The target is a DUF4911 domain-containing protein from Desulfatibacillum.

Target sequence: MECNLHKYRVDPREIHFIRFIMEACDHVAVVSTIDVKSGLISLSVPPDREEEAEEIMNSLGRSMFLDKLEDREQTP

Starting antibody Fv, numbered sequentially along each chain: VH: EVQLQQSGPELVKPGASVKISCKASGYTGTSYFTNWVKQSHGKSLEWIGNIFPELGFSSYNQKFKGKATLTVDKSSTTAYMELRSLTSEDSAVYYCTRLESPFMALFYWGQGTTLTVSS VL: DIVMTQSHKFMSTSVGDRVSITCKASQDVDDYFAWYQQKPGQSPKLLIYSASTRQTGVPDRFTGSGSGTDFTFTISSVQAEDLAVYYCQQLEELPFTFGGGTKLEIK

The predicted pose of the binder on its target:
Amino acid sequence: MECNLHKYRVDPREIHFIRFIMEACDHVAVVSTIDVKSGLISLSVPPDREEEAEEIMNSLGRSMFLDKLEDREQTP
Amino acid sequence: EVQLQQSGPELVKPGASVKISCKASGYTGTSYFTNWVKQSHGKSLEWIGNIFPELGFSSYNQKFKGKATLTVDKSSTTAYMELRSLTSEDSAVYYCTRLESPFMALFYWGQGTTLTVSS
Amino acid sequence: DIVMTQSHKFMSTSVGDRVSITCKASQDVDDYFAWYQQKPGQSPKLLIYSASTRQTGVPDRFTGSGSGTDFTFTISSVQAEDLAVYYCQQLEELPFTFGGGTKLEIK
């Protein structure tokens, strides 16, 4: 299955809660921790769930530090 | 400070359905899940499932899929659990409880709703 | 599912004694772990979260320790009002699961 990756910087204390939310919201995304100390995570989201995942992250951003990072271009 | 008030005790016949309510008061300003827990007489606690009230998403312990349905009414800050096809094994005390970010623990508990399923 | 095992269902103690209650997880739960107290006729009450952090208002005599798979809850000087059942819980992964409980009796 091809999923899109979205990177975020979050408060490290929130990482487990964010993972829990994505599982509890019908597994809308798989959360991977890139760097626990800096709170760098990625969300692997199926193409047809992008709007739902964004809605969840926007909702969380109203109550916690959550900064979406731009994707980098891939070089061939 | 959050307080959770559950609906009163229920006495029902086998095969019926029941809907238990859990109304929240108070405000913390954090994201949270409403969780439901079963306690059978003389037995431990079992997690039934939870619901993210803000968006209405729910998840279930596999043991309770088909038995329990979780919903919310955001306008009244009330969560509901419906239990269907009741049997004597469903007789228990049911708690609503709240998990709030960033901490993984059940911080607030309702007073419990006693369900008795009797012929 | 992660199985949480409290090896003692009952423990007897006296006022003023030190008591420890143990809980073992069937797999690593890091510190996503909590202790609850349930007094007769009451709802469970959170005492310890994140394995070792006391909830607001919980007396200093209650402590939690451990991480991973082995956890201990200690009451340093038992009081009469500590008569209750104590439950552990993991919150590392769904479904969240509880230990079977340890009933503390005051003799």

Every structure here is computed, and every statement about binding is inferred from those structures rather than measured.

## Mutant 1

Heavy-chain serine 31 to leucine, glutamate 54 to leucine and leucine 55 to phenylalanine, with light-chain tyrosine 32 to phenylalanine, leave predicted binding about level. Heavy-chain Leu31 trades a hydrogen bond to target Ser63 for packing against Leu60 and Ser63. Heavy-chain Leu54 gives up a hydrogen bond to target Ser59 and a salt bridge to Arg62, so gains and losses may cancel. The starting design remains the baseline.

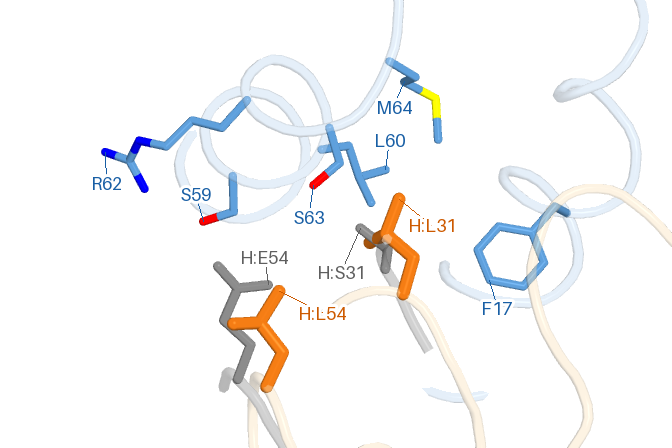
Heavy-chain serine 31 and glutamate 54 to leucine near target Phe17, Ser59, Leu60, Arg62 and Ser63, with old side chains gray, new ones orange and target residues blue. The close-ups each come from a single predicted structure, whose polar contacts are dashed; a bond that most other predictions lack is treated as absent in the text.

## Mutant 2

Light-chain tyrosine 32 to phenylalanine, alone, has no clear effect on predicted binding. Either ring in this CDR-L1 position rests against target His16, suggesting that the hydroxyl adds little. The baseline stands.

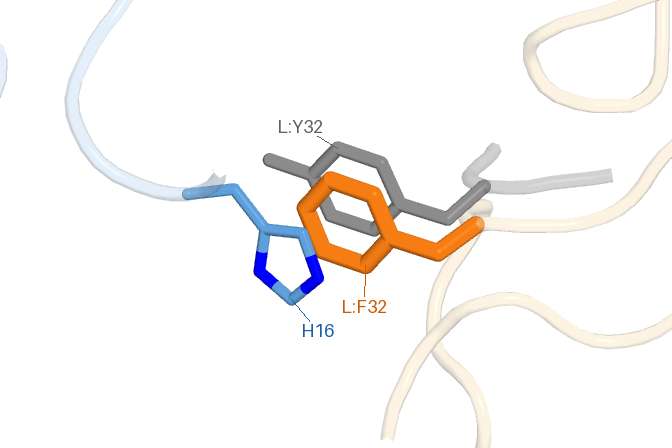
Light-chain tyrosine 32 to phenylalanine beside target His16.

## Mutant 3

Heavy-chain phenylalanine 52 to methionine, with light-chain tyrosine 32 and phenylalanine 96 both to lysine, is predicted to diminish binding sharply. The three original rings lie against target Ile21, His16 and Phe20, respectively. The mutant cannot be placed reliably on the target, so its contacts are unknown. Putting charges against a largely nonpolar surface is a plausible cause, and the changes are dropped.

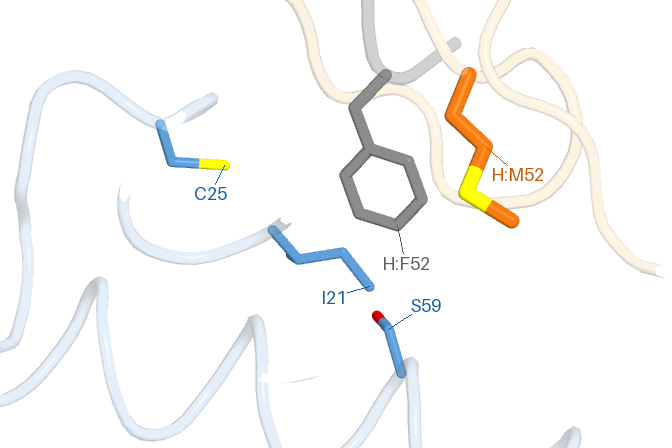
Heavy-chain phenylalanine 52 to methionine, with target Ile21, Cys25 and Ser59.

## Mutant 4

Heavy-chain phenylalanine 57 to glycine, serine 58 to threonine and methionine 104 to proline are together predicted to boost binding. Gly57 loses the ring's contacts with target Cys25 and Ile56, and Pro104 loses those with target His16, Phe17 and Phe20. However, heavy-chain Thr58 forms a backbone-to-backbone hydrogen bond with target Ala24. Heavy-chain Phe52 also reaches target Phe17 and Leu60, while heavy-chain Ser101 bonds to target Glu14. Removing bulk may let CDR-H2 settle more favorably. All three changes enter the baseline.

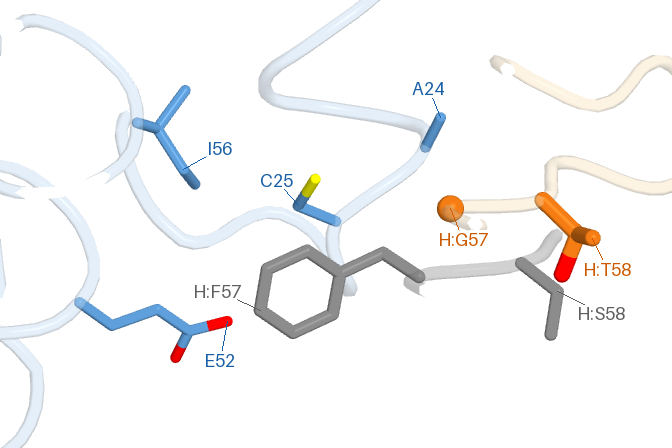
Heavy-chain phenylalanine 57 to glycine and serine 58 to threonine near target Ala24, Cys25 and Ile56.

## Mutant 5

Light-chain tyrosine 32 to asparagine and glutamate 93 to aspartate are predicted to diminish binding. Asn32 still touches target His16, but lacks the ring and the hydrogen bond that tyrosine makes in this baseline. Light-chain Asp93 gains a salt bridge to target Arg19 while sitting near the like charge of Glu23. The smaller surface or the repulsion could be responsible, and neither change is kept.

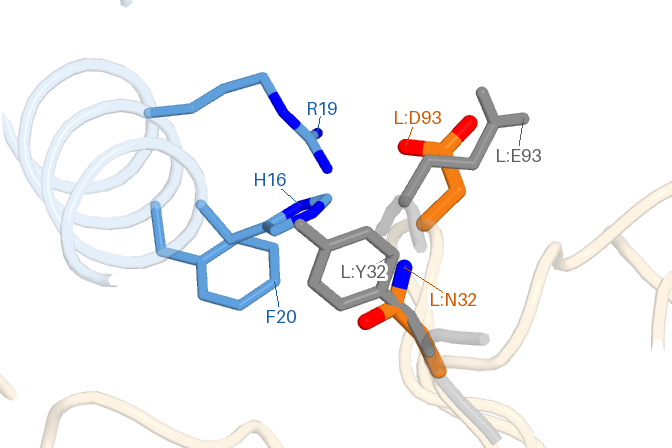
Light-chain tyrosine 32 to asparagine and glutamate 93 to aspartate, with target His16, Arg19 and Phe20.

## Mutant 6

With heavy-chain tyrosine 32 to phenylalanine and leucine 99 to methionine, predicted binding holds steady. Either ring at 32 only grazes target Phe17. Heavy-chain Met99 keeps leucine's contact with target Phe17 and adds Phe20, which heavy-chain Pro104 now also meets. The extra contacts bring no evident benefit, and the baseline stays.

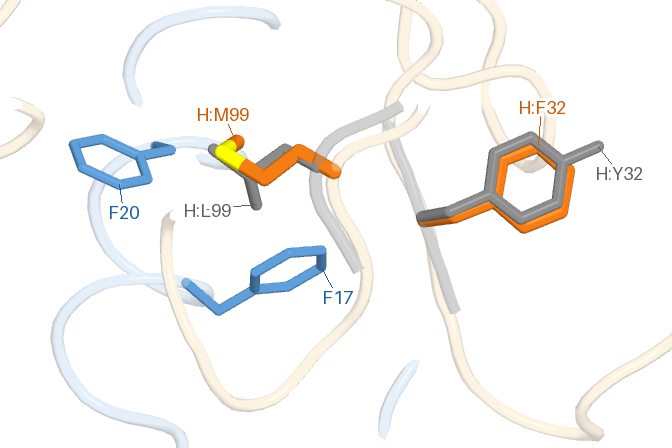
Heavy-chain leucine 99 to methionine and tyrosine 32 to phenylalanine beside target Phe17 and Phe20.

## Mutant 7

Light-chain tyrosine 32 to phenylalanine, now on the baseline from mutant 4, is predicted to leave binding essentially unchanged. The hydrogen bond to target His16 disappears while the packing persists, so that bond appears dispensable. Tyrosine is retained.

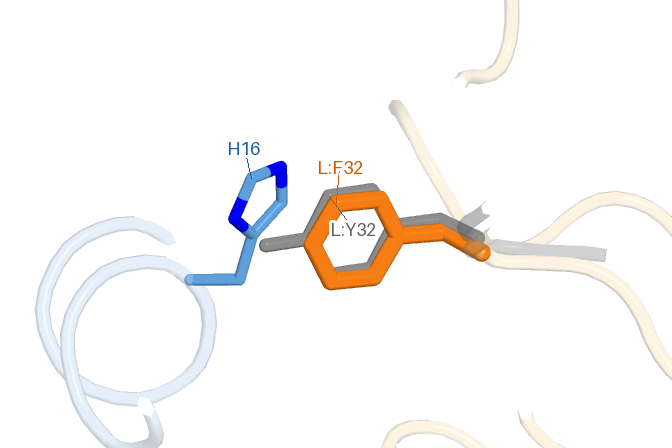
Light-chain tyrosine 32 to phenylalanine next to target His16.

## Mutant 8

Heavy-chain leucine 55 to phenylalanine, serine 101 to arginine and proline 102 to tyrosine, plus light-chain leucine 94 to phenylalanine, bring a predicted boost in binding. Where leucine meets only target Ile56, heavy-chain Phe55 spans Ile21, Cys25, Ile56, Ser59 and Leu60, a mostly nonpolar patch suited to a broad ring. The same change reaches only Ile56 in mutant 1, so it may need the room left by heavy-chain Gly57.

In CDR-H3, Arg101 turns a hydrogen bond with target Glu14 into a salt bridge and bonds to the backbone of target Ser63. Heavy-chain Tyr102 keeps proline's packing on target Arg13 and Glu14 and adds a hydrogen bond to Glu14. Light-chain Phe94 adds target Phe20 to its contact with Glu23. The four changes join the baseline, with their individual contributions unresolved.

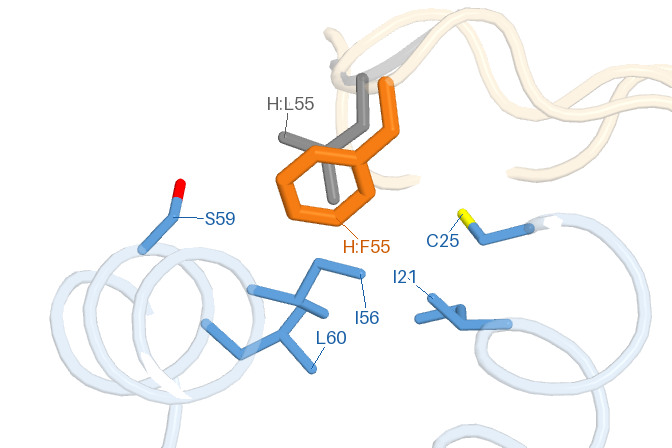
Heavy-chain leucine 55 to phenylalanine among target Ile21, Cys25, Ile56, Ser59 and Leu60.

## Mutant 9

Heavy-chain arginine 101 to serine and proline 104 to isoleucine make little difference to predicted binding. Ser101 forfeits the salt bridge to target Glu14, and heavy-chain Phe55 slips off target Ile21, Cys25 and Leu60. Heavy-chain Ile104 may compensate by covering target His16, Phe17 and Phe20, which proline scarcely reaches. The baseline is unchanged.

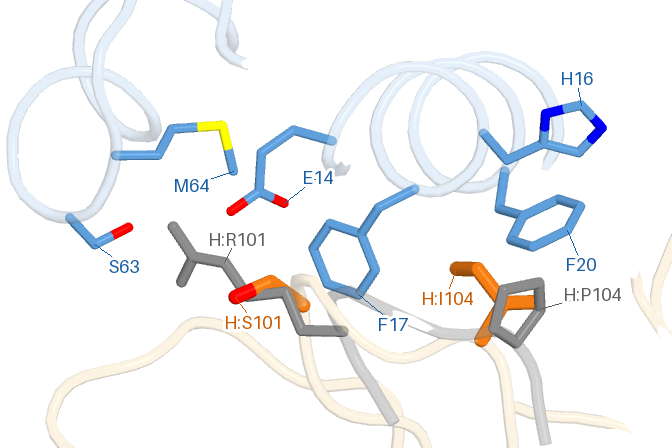
Heavy-chain arginine 101 to serine and proline 104 to isoleucine, with target Glu14, His16, Phe17, Phe20 and Ser63.

## Mutant 10

Heavy-chain serine 31 to glycine, phenylalanine 55 to proline, serine 59 to aspartate and arginine 101 to asparagine are predicted to diminish binding greatly. Pro55 retains only target Cys25 from the ring's patch. Heavy-chain Asn101 offers target Glu14 a hydrogen bond in place of a salt bridge, and heavy-chain Asp59 puts a charge against target Ala24. Since losing the arginine is tolerated in mutant 9, lost CDR-H2 packing is a likely contributor. The mutant is set aside.

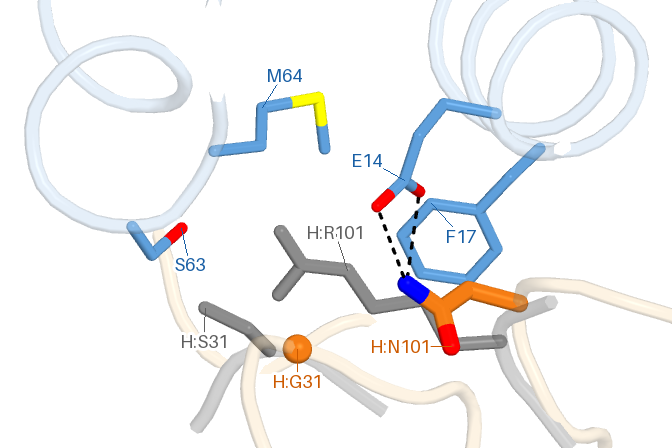
Heavy-chain arginine 101 to asparagine and serine 31 to glycine near target Glu14, Phe17 and Ser63.

## Mutant 11

On its own, heavy-chain serine 31 to leucine is predicted to boost binding. In this baseline the CDR-H1 serine only brushes target Phe17 and Ser63, whereas leucine nestles against both and against Leu60. The larger nonpolar side chain probably fills spare space. In mutant 1, a different background and the accompanying changes may mask this benefit. Leu31 is carried forward.

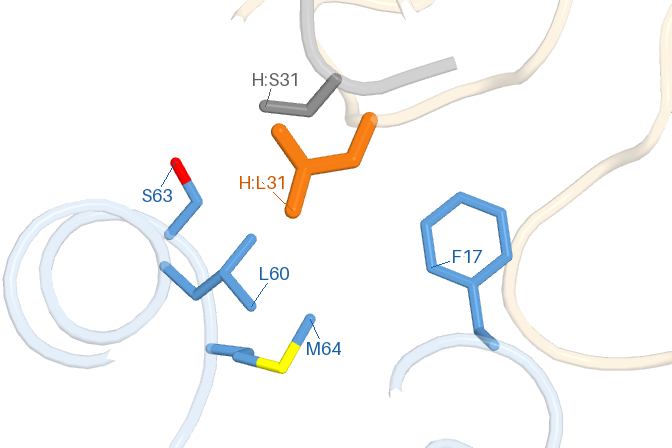
Heavy-chain serine 31 to leucine beside target Phe17, Leu60 and Ser63.

## Mutant 12

For heavy-chain serine 59 to alanine, leucine 99 to alanine, tyrosine 102 to phenylalanine and phenylalanine 103 to tyrosine, predicted binding is heavily diminished. Ala99 no longer reaches target Phe20, and Phe102 leaves target Glu14 and just skims Arg13. Positions 59 and 103 have little contact before or after. Heavy-chain Leu31 and Phe55 also lose packing, suggesting that the disturbance spreads beyond CDR-H3. The baseline holds.

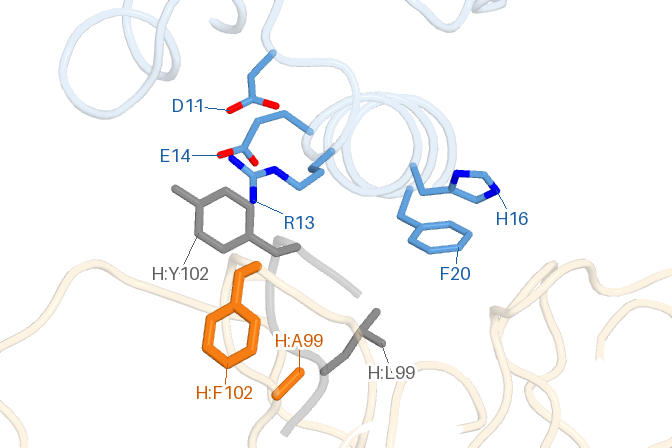
Heavy-chain tyrosine 102 to phenylalanine and leucine 99 to alanine, with target Arg13, Glu14 and Phe20.

## Mutant 13

Heavy-chain glycine 56 to aspartate is predicted to be roughly neutral for binding. Neither residue makes lasting contact with the target, which may be why this CDR-H2 position tolerates a charge. Glycine stays.

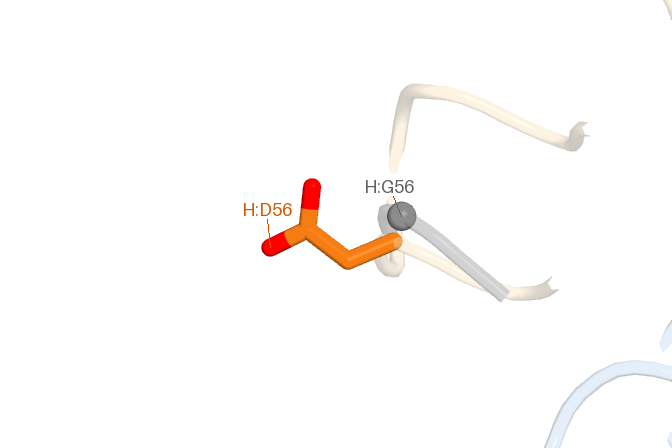
Heavy-chain glycine 56 to aspartate, with no target residue close enough to draw.

## Mutant 14

Heavy-chain phenylalanine 52 to valine, phenylalanine 55 to lysine and leucine 99 to valine are predicted to diminish binding steeply. Val52 keeps target Ile21 but loses Phe17, Lys55 touches only target Ile56, and Val99 falls short of target Phe20. Shorter or charged side chains seem to leave the hydrophobic face poorly covered. None is adopted.

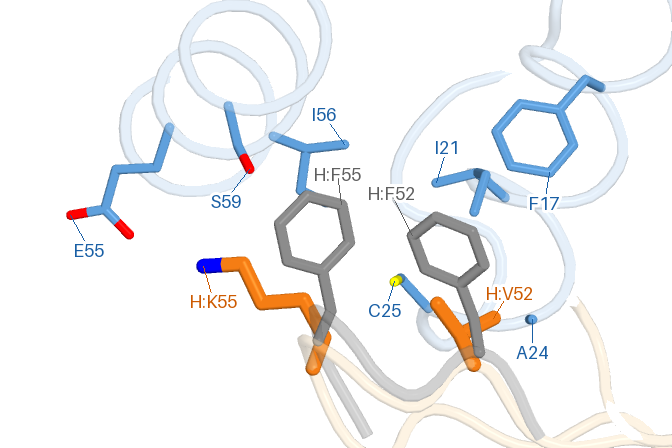
Heavy-chain phenylalanine 55 to lysine and phenylalanine 52 to valine near target Phe17, Ile21, Cys25 and Ile56.

## Mutant 15

Heavy-chain glycine 29 to phenylalanine and light-chain glutamine 55 to aspartate give a predicted boost to binding. Neither position touches the target consistently, before or after. Heavy-chain Leu31 even loses target Phe17, and heavy-chain Arg101 loses its bond to the target Ser63 backbone. The contacts do not explain the gain. Both changes are kept.

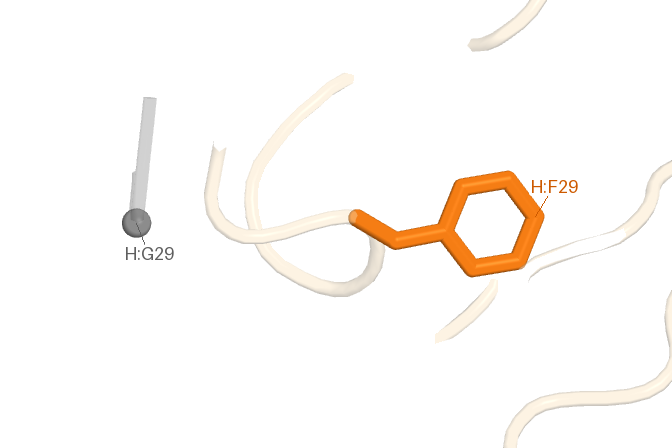
Heavy-chain glycine 29 to phenylalanine, with the old binder laid onto the new pose and no target residue near enough to draw.

## What the target wants

Mutant 15 is the best design overall. It combines the changes from mutants 4, 8, 11 and 15, has a confidently modelled interface, and is predicted to bind far better than the start.

Final sequence: VH: EVQLQQSGPELVKPGASVKISCKASGYTFTLYFTNWVKQSHGKSLEWIGNIFPEFGGTSYNQKFKGKATLTVDKSSTTAYMELRSLTSEDSAVYYCTRLERYFPALFYWGQGTTLTVSS VL: DIVMTQSHKFMSTSVGDRVSITCKASQDVDDYFAWYQQKPGQSPKLLIYSASTRDTGVPDRFTGSGSGTDFTFTISSVQAEDLAVYYCQQLEEFPFTFGGGTKLEIK

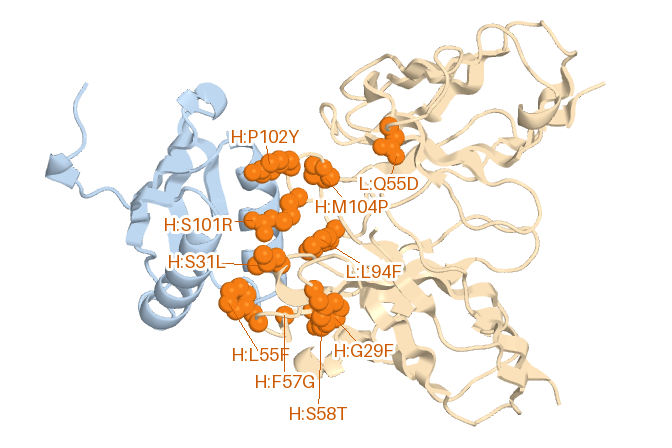
The final complex, with the target pale blue, the binder pale orange and side chains that differ from the start as orange spheres.

The predictions favor broad nonpolar coverage of the target's helical face at Phe17, Phe20 and Ile21. Aromatics at heavy-chain 33 and 52 and light-chain 94 and 96 supply it, along with leucine or methionine at heavy-chain 99. Heavy-chain Phe55 extends the coverage to target Cys25 and Ile56, alongside a small heavy-chain residue 57 and the backbone bond from heavy-chain Thr58 to target Ala24. Leucine at heavy-chain 31, beside target Ser63, is the only change with a predicted gain in isolation.

At the polar edge, the models favor heavy-chain Tyr102 against target Arg13 and Glu14. Heavy-chain Arg101 pairs with target Glu14, although serine serves when accompanied by heavy-chain Ile104. Target His16 accepts either tyrosine or phenylalanine at light-chain 32, and target Arg19 pairs with light-chain Glu92.

Going by mutants with several changes at once, the predictions argue against shrinking heavy-chain 52, 55 or 99, replacing interface rings with lysine, and placing an acidic side chain close to target Glu23.